An asparagine projecting from a helix is the most distinctive residue of this site on the HTH lysR-type domain-containing protein of an unclassified Pseudomonas, its amide able to both donate and accept hydrogen bonds. The binder is an antibody Fv, numbered sequentially along each chain. All structures here are computed, and every verdict on binding rests on a predicted score for the interface, not on a measurement.

Target sequence: MKTESIKAVSEEEIRLDTNIFSEIDLNLMVTFLVIYEELNVSRTADKLGVTQPAVSNALVRLRAHFNDVLFERTRGGVKPTPRAEVLCNELKPAMNSIQLVLNRDRFIAHQRSEEAT

Starting design: VH: DVQLQESGPSLVKPSQTLSLTCSVTGDPLRLGLWSWIRKFPGNRLEYMGYVLTDDEKGYNPSLKSRISITRDTSKNQYYLDLNSVTTEDTATYYCANLLRGYWGQGTLVTVSA VL: DIVLTQSPATLSVTPGNSVSLSCRASQSVSNELHWYQQKSHESPRLLIKASFFRMSGIPSRFSGSGSGTDFTLSINSVETEDFGMYFCQQDLEFPYTFGGGTKLEIK

Predicted complex (target, then binder):
């Protein structure tokens, strides 16, 4: 019963659904987390190396995807909604795992270069 | 699949309000940038604006004081109101979800005395 | 507003030949540039999303490339069904904008 609803004959039962990723740019998850960290559109733009209008529009696209305001305006920036807090808690571990993989591969490549010297 | 269909008048007099309805059917996206786009004679496309969750809306500055986009989630419908129309507002009007690439069939609205 | 300039305005081609359509943005749009086809009396059809990603059901003879300000839609071995208008569109910054279009016509 417990694995029957997944293609039990495949070792690749956790397969990426490319349709989901074609619907949203995964880099918007990075933008979301940076907005969450900075709580300010201008500082987010500076950190990402993009314009403020691009960050504001990224937030519009995030809102459309998650069907929530995510960040409300305040006097000095923005504050997260309860939905954004939950989303941050869910996305941060996933993005950290991706970051660790990418850094490990860069570290391995760096070590090979130094050994060749 | 998601289907979008525009409905409303095909002829509107100058100075009146152009009102259109977009009906969304199928597996409706709770996720989406529900948009109005128009195509003028001569093939120029203009993005008019969008509506998202509750009070989130965005309007092209070229239309800002004349345009209103609203939605009724109980009917799964979105609306365009364009006030004080002139003959320059004659165009084919589309509702669309540009994030997903879904477009209605379009409706030609002529503004004429 | 980000202005998208498409060239050429009209492109005449014999079926079977290959063509490239250009879209240039007035400022960087990163890879947030999309390609549409619109045939007479039809709604626009999304061909390529985010510069590179061909939508499901779009023939493999269509491909997109570029980032930043310069983008290209390529059609290998043009077929008669490909004739029509092609538009680029950006959604990096609001208001979203469309290019003026390239008409692809039989030579």
């Amino acid at each position: 019963m417990k694995t029957e609803s997944i293609k039990a004959v495949s070792e690749e039962e956790i397969r990426l659904d490319t349709n989901i990723f074609s619907e949203i740019d995964l880099n918007l998850m990075v933008t979301f987390l940076v907005i969450y960290e900075e709580l300010n559109v201008s500082r987010t733009a500076d950190k990402l190396g993009v314009t403020q209008p691009a960050v504001s529009n990224a937030l519009v696209r995030l809102r459309a995807h998650f069907n929530d305001v995510l960040f409300e305006r305040t006097r000095g920036g923005v504050k997260p909604t309860p939905r954004a807090e939950v989303l941050c808690n869910e996305l941060k571990p996933a993005m950290n795992s991706i970051q660790l993989v990418l850094n490990r591969d860069r570290f391995i490549a760096h070590q090979r270069s130094e050994e060749a010297t | 699949d998601v289907q979008l269909q525009e409905s409303g008048p095909s002829l509107v007099k100058p100075s009146q309000t152009l009102s259109l309805t977009c009906s969304v059917t199928g597996d409706p996206l709770r996720l989406g940038l529900w948009s109005w786009i128009r195509k003028f004679p001569g093939n120029r496309l203009e993005y008019m604006g969008y509506v998202l969750t509750d009070d989130e809306k965005g309007y092209n500055p070229s239309l800002k004081s004349r345009i209103s986009i609203t939605r009724d989630t109980s009917k799964n419908q979105y609306y365009l109101d364009l006030n004080s129309v002139t003959t320059e507002d004659t165009a084919t009007y589309y509702c669309a979800n540009l994030l997903r690439g879904y477009w209605g069939q379009g409706t030609l609205v002529t503004v004429s005395a | 507003d980000i202005v998208l300039t498409q060239s050429p305005a009209t492109l005449s081609v014999t079926p079977g030949n290959s063509v490239s359509l250009s879209c240039r943005a007035s400022q960087s749009v990163s890879n947030e540039l999309h390609w549409y086809q619109q045939k007479s009396h039809e709604s626009p059809r999304l061909l390529i999303k985010a510069s590179f990603f061909r939508m499901s059901g779009i023939p493999s003879r269509f491909s997109g490339s570029g980032s930043g300000t310069d983008f290209t839609l390529s059609i290998n071995s043009v077929e008669t069904e490909d004739f029509g208008m092609y538009f680029c569109q950006q959604d990096l910054e609001f208001p979203y904008t469309f290019g003026g279009g390239t008409k692809l016509e039989i030579k």

That asparagine, target N57, hydrogen-bonds to light-chain Y96 and to the backbone of light-chain D91 and L92. The heavy-chain CDR-H2 loop lies over target V60, R63 and A64. Salt bridges join heavy-chain E56, heavy-chain R100 and light-chain E32 to target R63, E23 and R61, respectively. Each mutant is built on and compared with the incumbent, the best design so far.

## Mutant 1

Heavy-chain L52F/light-chain L92F scores far below the starting design. Heavy-chain L52 packs against target V60, R63 and A64, while light-chain L92 rests on target A54. With phenylalanine at both positions, the model cannot place the antibody reliably. A rigid ring may be too bulky for either spot, but the pair does not reveal which.

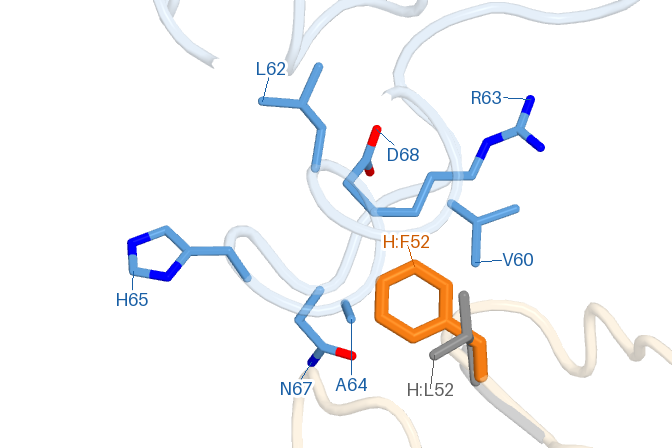
Heavy-chain L52F laid onto the earlier pose near target V60, R63 and A64, with the old side chain gray, the new one orange and target residues blue. Each close-up shows one of several predicted models, with close polar atoms joined by dashes; the text goes by what most predictions agree on, which may be fewer bonds.

## Mutant 2

For heavy-chain Y50W/L52E, the predicted effect is strongly negative. Both original CDR-H2 residues lean on target V60, and the mutant has no dependable binding pose. Tryptophan needs more room than tyrosine, and glutamate brings a charge to a largely nonpolar patch. Either could be responsible, despite the possible attraction of glutamate to nearby target R63.

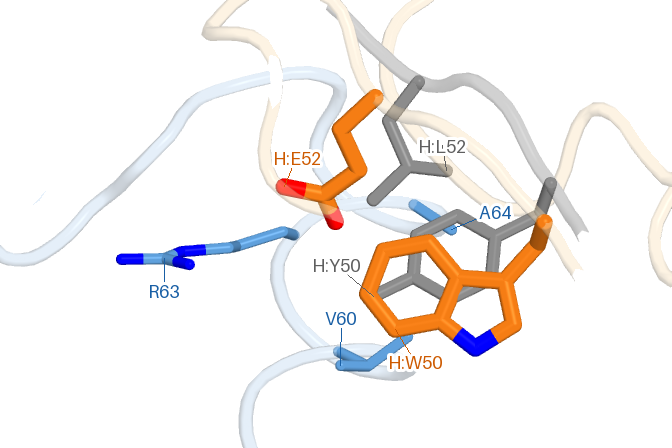
Heavy-chain Y50W/L52E with target V60, R63 and A64.

## Mutant 3

Heavy-chain T53V scores above the starting design and becomes the incumbent. The CDR-H2 threonine only grazes target V69, whereas valine packs against target N67 and D68 in the loop following the helix. The swap replaces a hydroxyl with a methyl at almost constant size. The gain probably comes from closer packing, since even polar residues offer carbon surfaces to rest on.

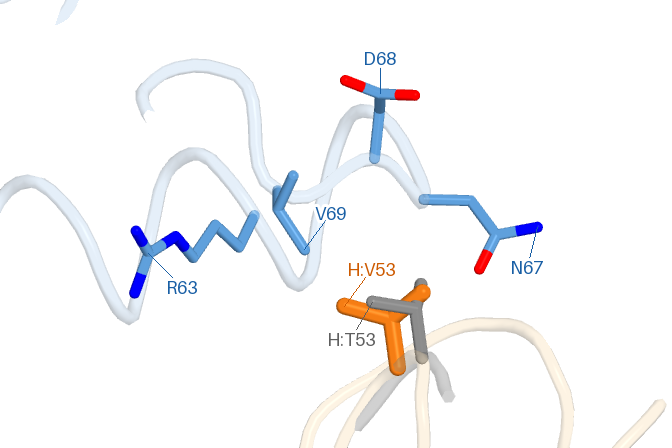
Heavy-chain T53V beside target R63, N67, D68 and V69.

## Mutant 4

The predicted effect of heavy-chain L52I/L99M is positive, and both swaps are carried forward with V53. In CDR-H2, isoleucine keeps leucine's contacts with target V60 and A64, though not with R63, against which heavy-chain V53 now packs. In CDR-H3, methionine lies on target R61 as leucine did, and neighboring heavy-chain R100 gains packing against target E23. A subtly better hydrophobic fit is plausible, but neither swap can be credited alone.

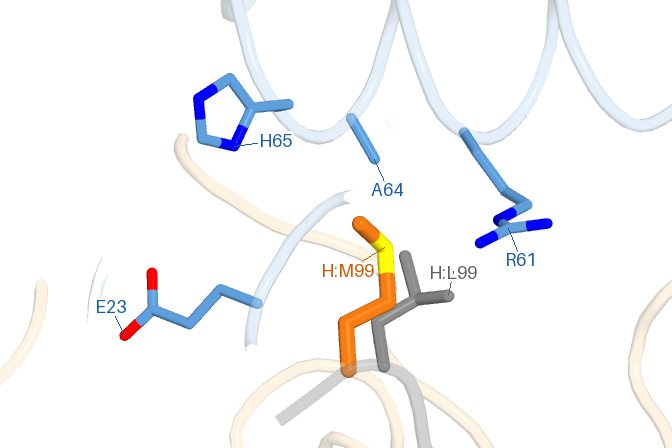
Heavy-chain L99M with target E23, R61, A64 and H65.

## Mutant 5

Heavy-chain R30N scores about level with the incumbent and is not kept. Arginine and asparagine alike only brush target N67 from this CDR-H1 position. Shortening the side chain and removing its charge seem to matter little at the rim of the interface.

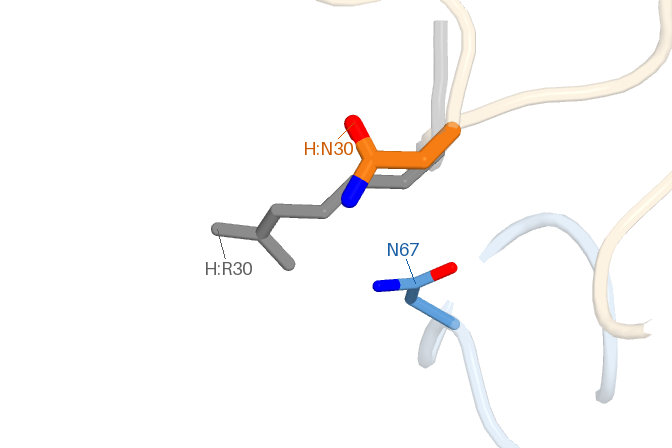
Heavy-chain R30N near target N67.

## Mutant 6

Heavy-chain I52F falls far below the incumbent. Isoleucine sits against target V60 and A64, and phenylalanine leaves the complex without a trustworthy pose. This single swap shows that the ring is enough to cause a large predicted loss, and it may also account for mutant 1. Hydrophobicity alone is evidently insufficient here, and the space seems shaped for a branched aliphatic group.

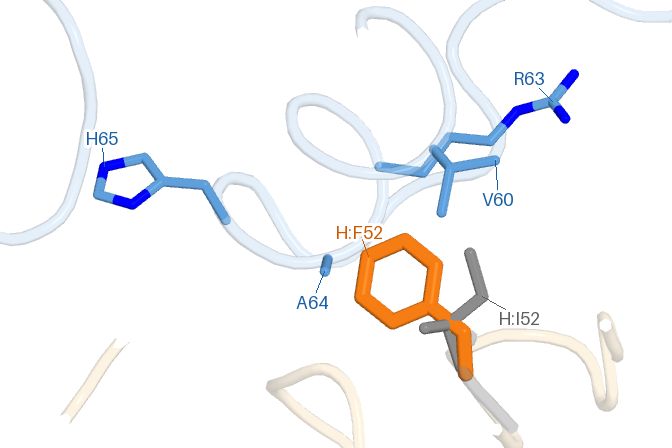
Heavy-chain I52F laid onto the earlier pose, with target V60, R63, A64 and H65.

## Mutant 7

With heavy-chain R30Y/L31Y, the predicted effect is neutral, and the incumbent stays. Heavy-chain Y30 is as marginal to target N67 as the arginine was. Heavy-chain Y31 preserves leucine's packing on target N67 and also reaches F66. This edge of CDR-H1 appears to have room for rings, although the added contact brings no net benefit.

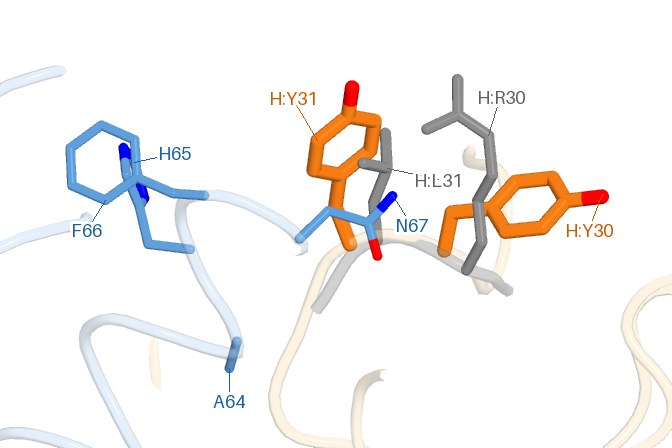
Heavy-chain R30Y/L31Y alongside target A64, H65, F66 and N67.

## Mutant 8

Heavy-chain G32R has a strongly negative predicted effect. The CDR-H1 glycine makes a backbone-to-backbone hydrogen bond with target A64, and with arginine in its place no reliable pose emerges. Lacking a side chain, glycine lets two backbones approach closely and allows conformations that other residues resist. Arginine probably interferes with one or both of these features.

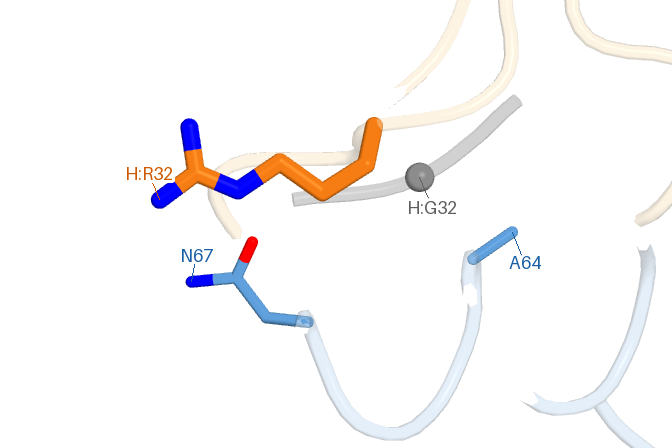
Heavy-chain G32R with target A64 and N67.

## Mutant 9

Heavy-chain E56N/light-chain Y96N scores below the incumbent. Heavy-chain E56 forms a salt bridge with target R63, whereas the neutral asparagine only skims target V69. Light-chain Y96, in CDR-L3, both packs on and hydrogen-bonds to target N57, which its shorter replacement scarcely reaches. New packing of heavy-chain L33 on target A64 does not compensate. Both lost interactions are likely costs, in unknown proportion.

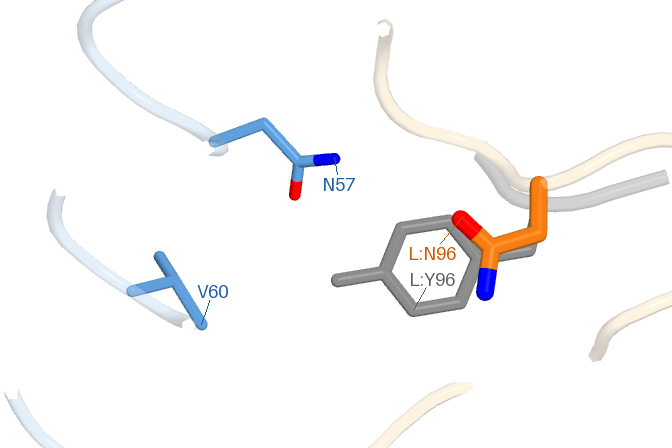
Light-chain Y96N with target N57 and V60.

## Mutant 10

Heavy-chain L31S/light-chain E93M leaves the score essentially unchanged and is set aside. Serine trades leucine's packing on target N67 for a hydrogen bond to the backbone of target H65. Methionine, in CDR-L3, still covers target P53 and A54 but loses glutamate's hydrogen bond to target T51.

Elsewhere, light-chain E32 gains packing on target D25, while heavy-chain R100 and light-chain L92 lose theirs on target E23 and A54, respectively. The changes may offset one another, or each may be minor.

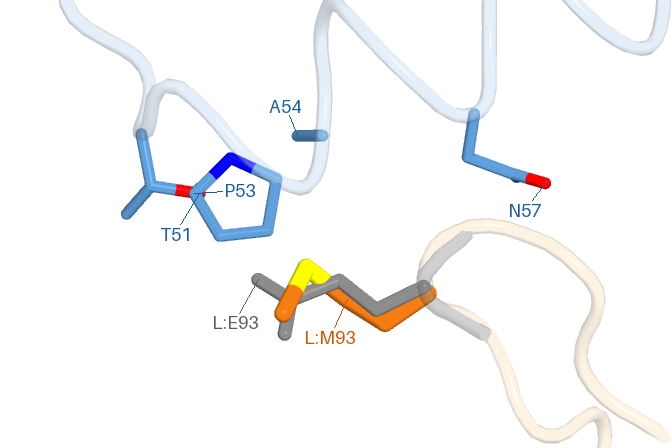
Light-chain E93M beside target T51, P53, A54 and N57.

## Mutant 11

The predicted effect of light-chain E32Q/S56G is negligible, so the incumbent stands. In CDR-L1, glutamate bridges to target R61 but also lies near the like charge of target D25. Glutamine removes attraction and repulsion together, retaining only a faint contact with target R61, and the two effects may cancel. In CDR-L2, glycine gives up serine's slight contact with target N19.

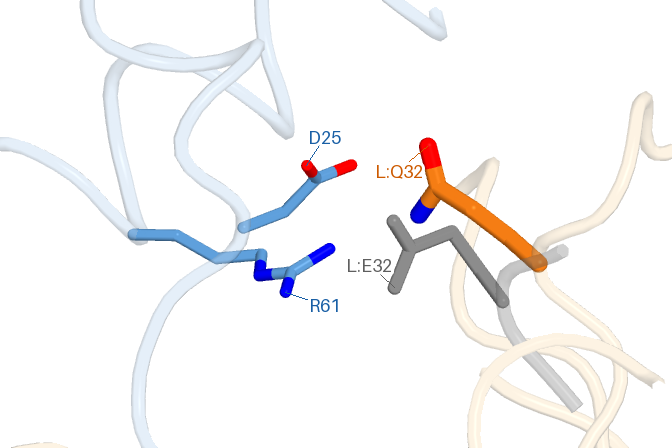
Light-chain E32Q with target D25 and R61.

## Mutant 12

Light-chain S56A scores on a par with the incumbent and is not adopted. Alanine, like serine, sits at the limit of contact with target N19. The hydroxyl appears dispensable, in keeping with the tolerance of glycine in the previous mutant.

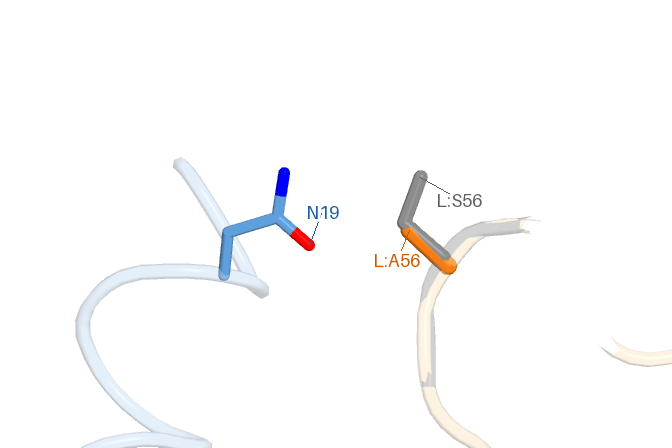
Light-chain S56A near target N19.

## Mutant 13

Heavy-chain G32N/Y50S scores far below the incumbent. Asparagine loses glycine's backbone hydrogen bond and hardly meets target A64. Serine, much shorter than tyrosine, leaves target V60 and finds no stable partner.

The surrounding contacts also shift. Heavy-chain R30 and L31 engage target N67 more closely and L31 reaches target D68, but heavy-chain V53 loses both of those residues, and the salt bridge from heavy-chain E56 to target R63 breaks. CDR-H2 seems to be displaced, and either swap could contribute.

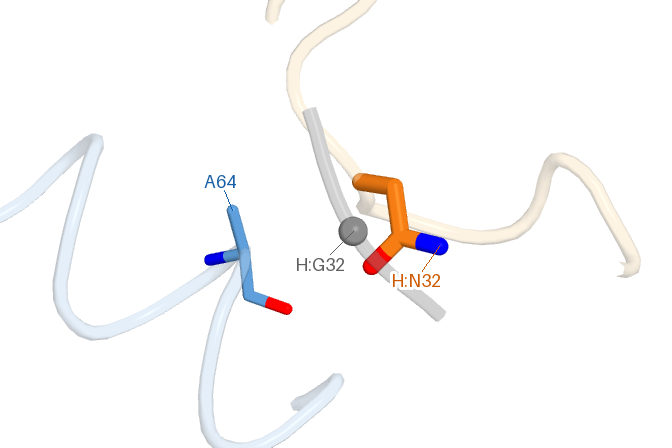
Heavy-chain G32N with target A64.

## Mutant 14

For heavy-chain G32R/D54A, the predicted effect is large and negative. Arginine is placed this time, packing on target A64 and N67 and hydrogen-bonding to the backbone of H65, but glycine's backbone bond is gone. Alanine drops the aspartate's contact with target V69. Heavy-chain I52 also loses target V60, and heavy-chain V53 loses target R63 and D68. Since G32R is damaging alone, it is the likelier cause, perhaps wedging CDR-H2 away as it makes contacts of its own.

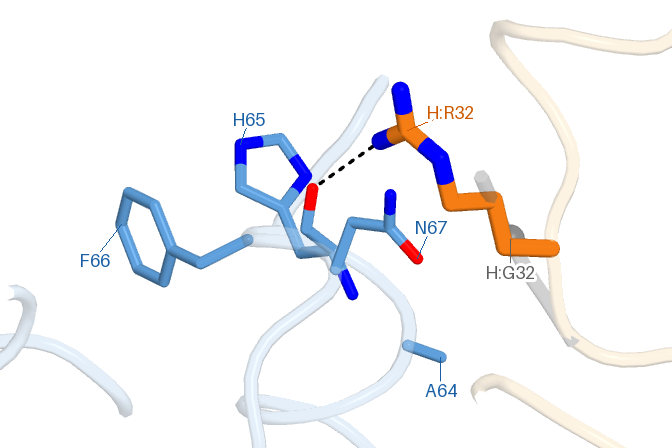
Heavy-chain G32R among target A64, H65, F66 and N67.

## Mutant 15

Heavy-chain G32F/light-chain S56L lands far below the incumbent. Phenylalanine packs on target A64 in place of glycine's backbone hydrogen bond, while leucine remains as peripheral to target N19 as serine. Suspicion therefore falls on the heavy-chain swap. Charged, polar and aromatic replacements of this glycine all accompany large predicted losses, suggesting that the close backbone approach is what matters.

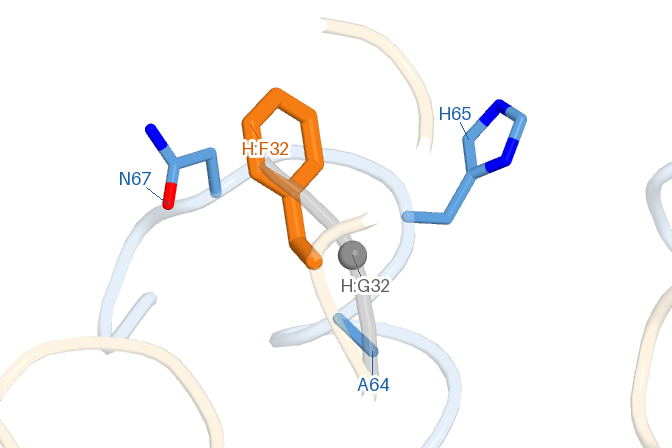
Heavy-chain G32F with target A64, H65 and N67.

## Mutant 16

Heavy-chain L31I/light-chain F94Q scores above the incumbent, and both swaps are kept. Isoleucine packs on target N67 just as leucine does. In CDR-L3, glutamine has only the glancing contact with target N57 that phenylalanine had. The contacts do not explain the gain, and neither swap is tested alone.

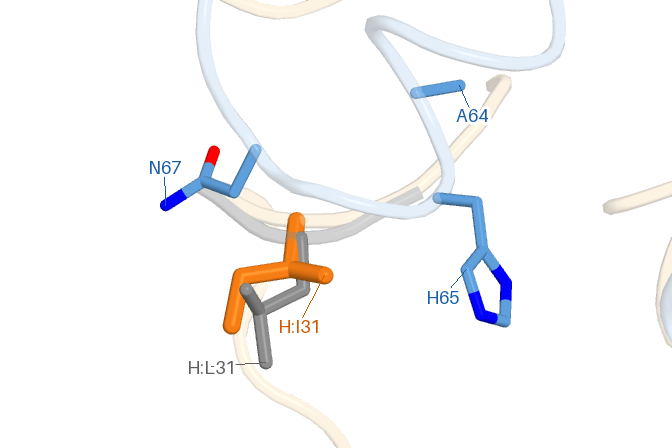
Heavy-chain L31I with target A64, H65 and N67.

## What the target favors

Mutant 16 is the best design overall, carrying heavy-chain L31I/L52I/T53V/L99M and light-chain F94Q. It scores far above the start, and its interface is predicted with moderate confidence.

Final design: VH: DVQLQESGPSLVKPSQTLSLTCSVTGDPLRIGLWSWIRKFPGNRLEYMGYVIVDDEKGYNPSLKSRISITRDTSKNQYYLDLNSVTTEDTATYYCANLMRGYWGQGTLVTVSA VL: DIVLTQSPATLSVTPGNSVSLSCRASQSVSNELHWYQQKSHESPRLLIKASFFRMSGIPSRFSGSGSGTDFTLSINSVETEDFGMYFCQQDLEQPYTFGGGTKLEIK

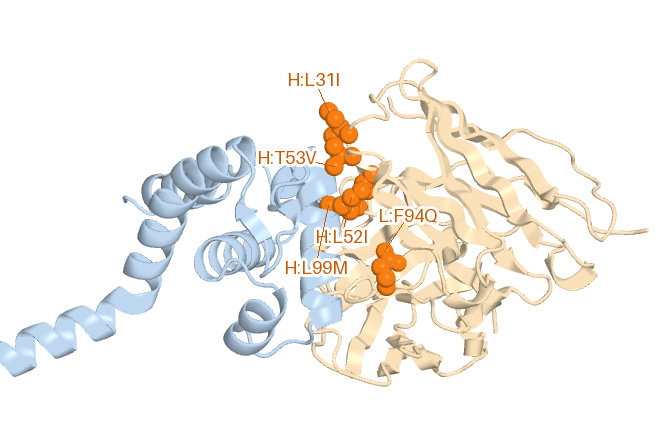
The final complex, with the target pale blue, the binder pale orange and side chains that differ from the start shown as orange spheres.

The predictions favor a close, largely nonpolar fit over target V60, R63 and A64 and the adjoining loop. On the heavy chain, this means glycine at 32 for the backbone hydrogen bond, isoleucine or leucine at 52, and valine at 53. Heavy-chain Y50 and D54 cover target V60 and V69, respectively, though neither is varied alone. Heavy-chain I31 and M99 supply aliphatic packing on target N67 and R61.

Polar interactions complete the modelled interface. Target N57 takes hydrogen bonds from light-chain Y96 and the CDR-L3 backbone. Target R63 pairs with heavy-chain E56, target R61 with light-chain E32 and D91, and target E23 with heavy-chain R100, while light-chain K49 bonds to the backbone of target S22 and E23. Of these, light-chain Y96 and heavy-chain E56 have the clearest support, albeit as a pair. Heavy-chain 30 and 31 and light-chain 32, 56 and 93 appear more permissive.

The predictions argue most strongly against replacing heavy-chain G32 or putting phenylalanine at heavy-chain 52. They also disfavor the combinations that resize heavy-chain Y50 or charge heavy-chain 52. Swaps that preserve size and refine the packing fare better than bulk added at the center of the interface.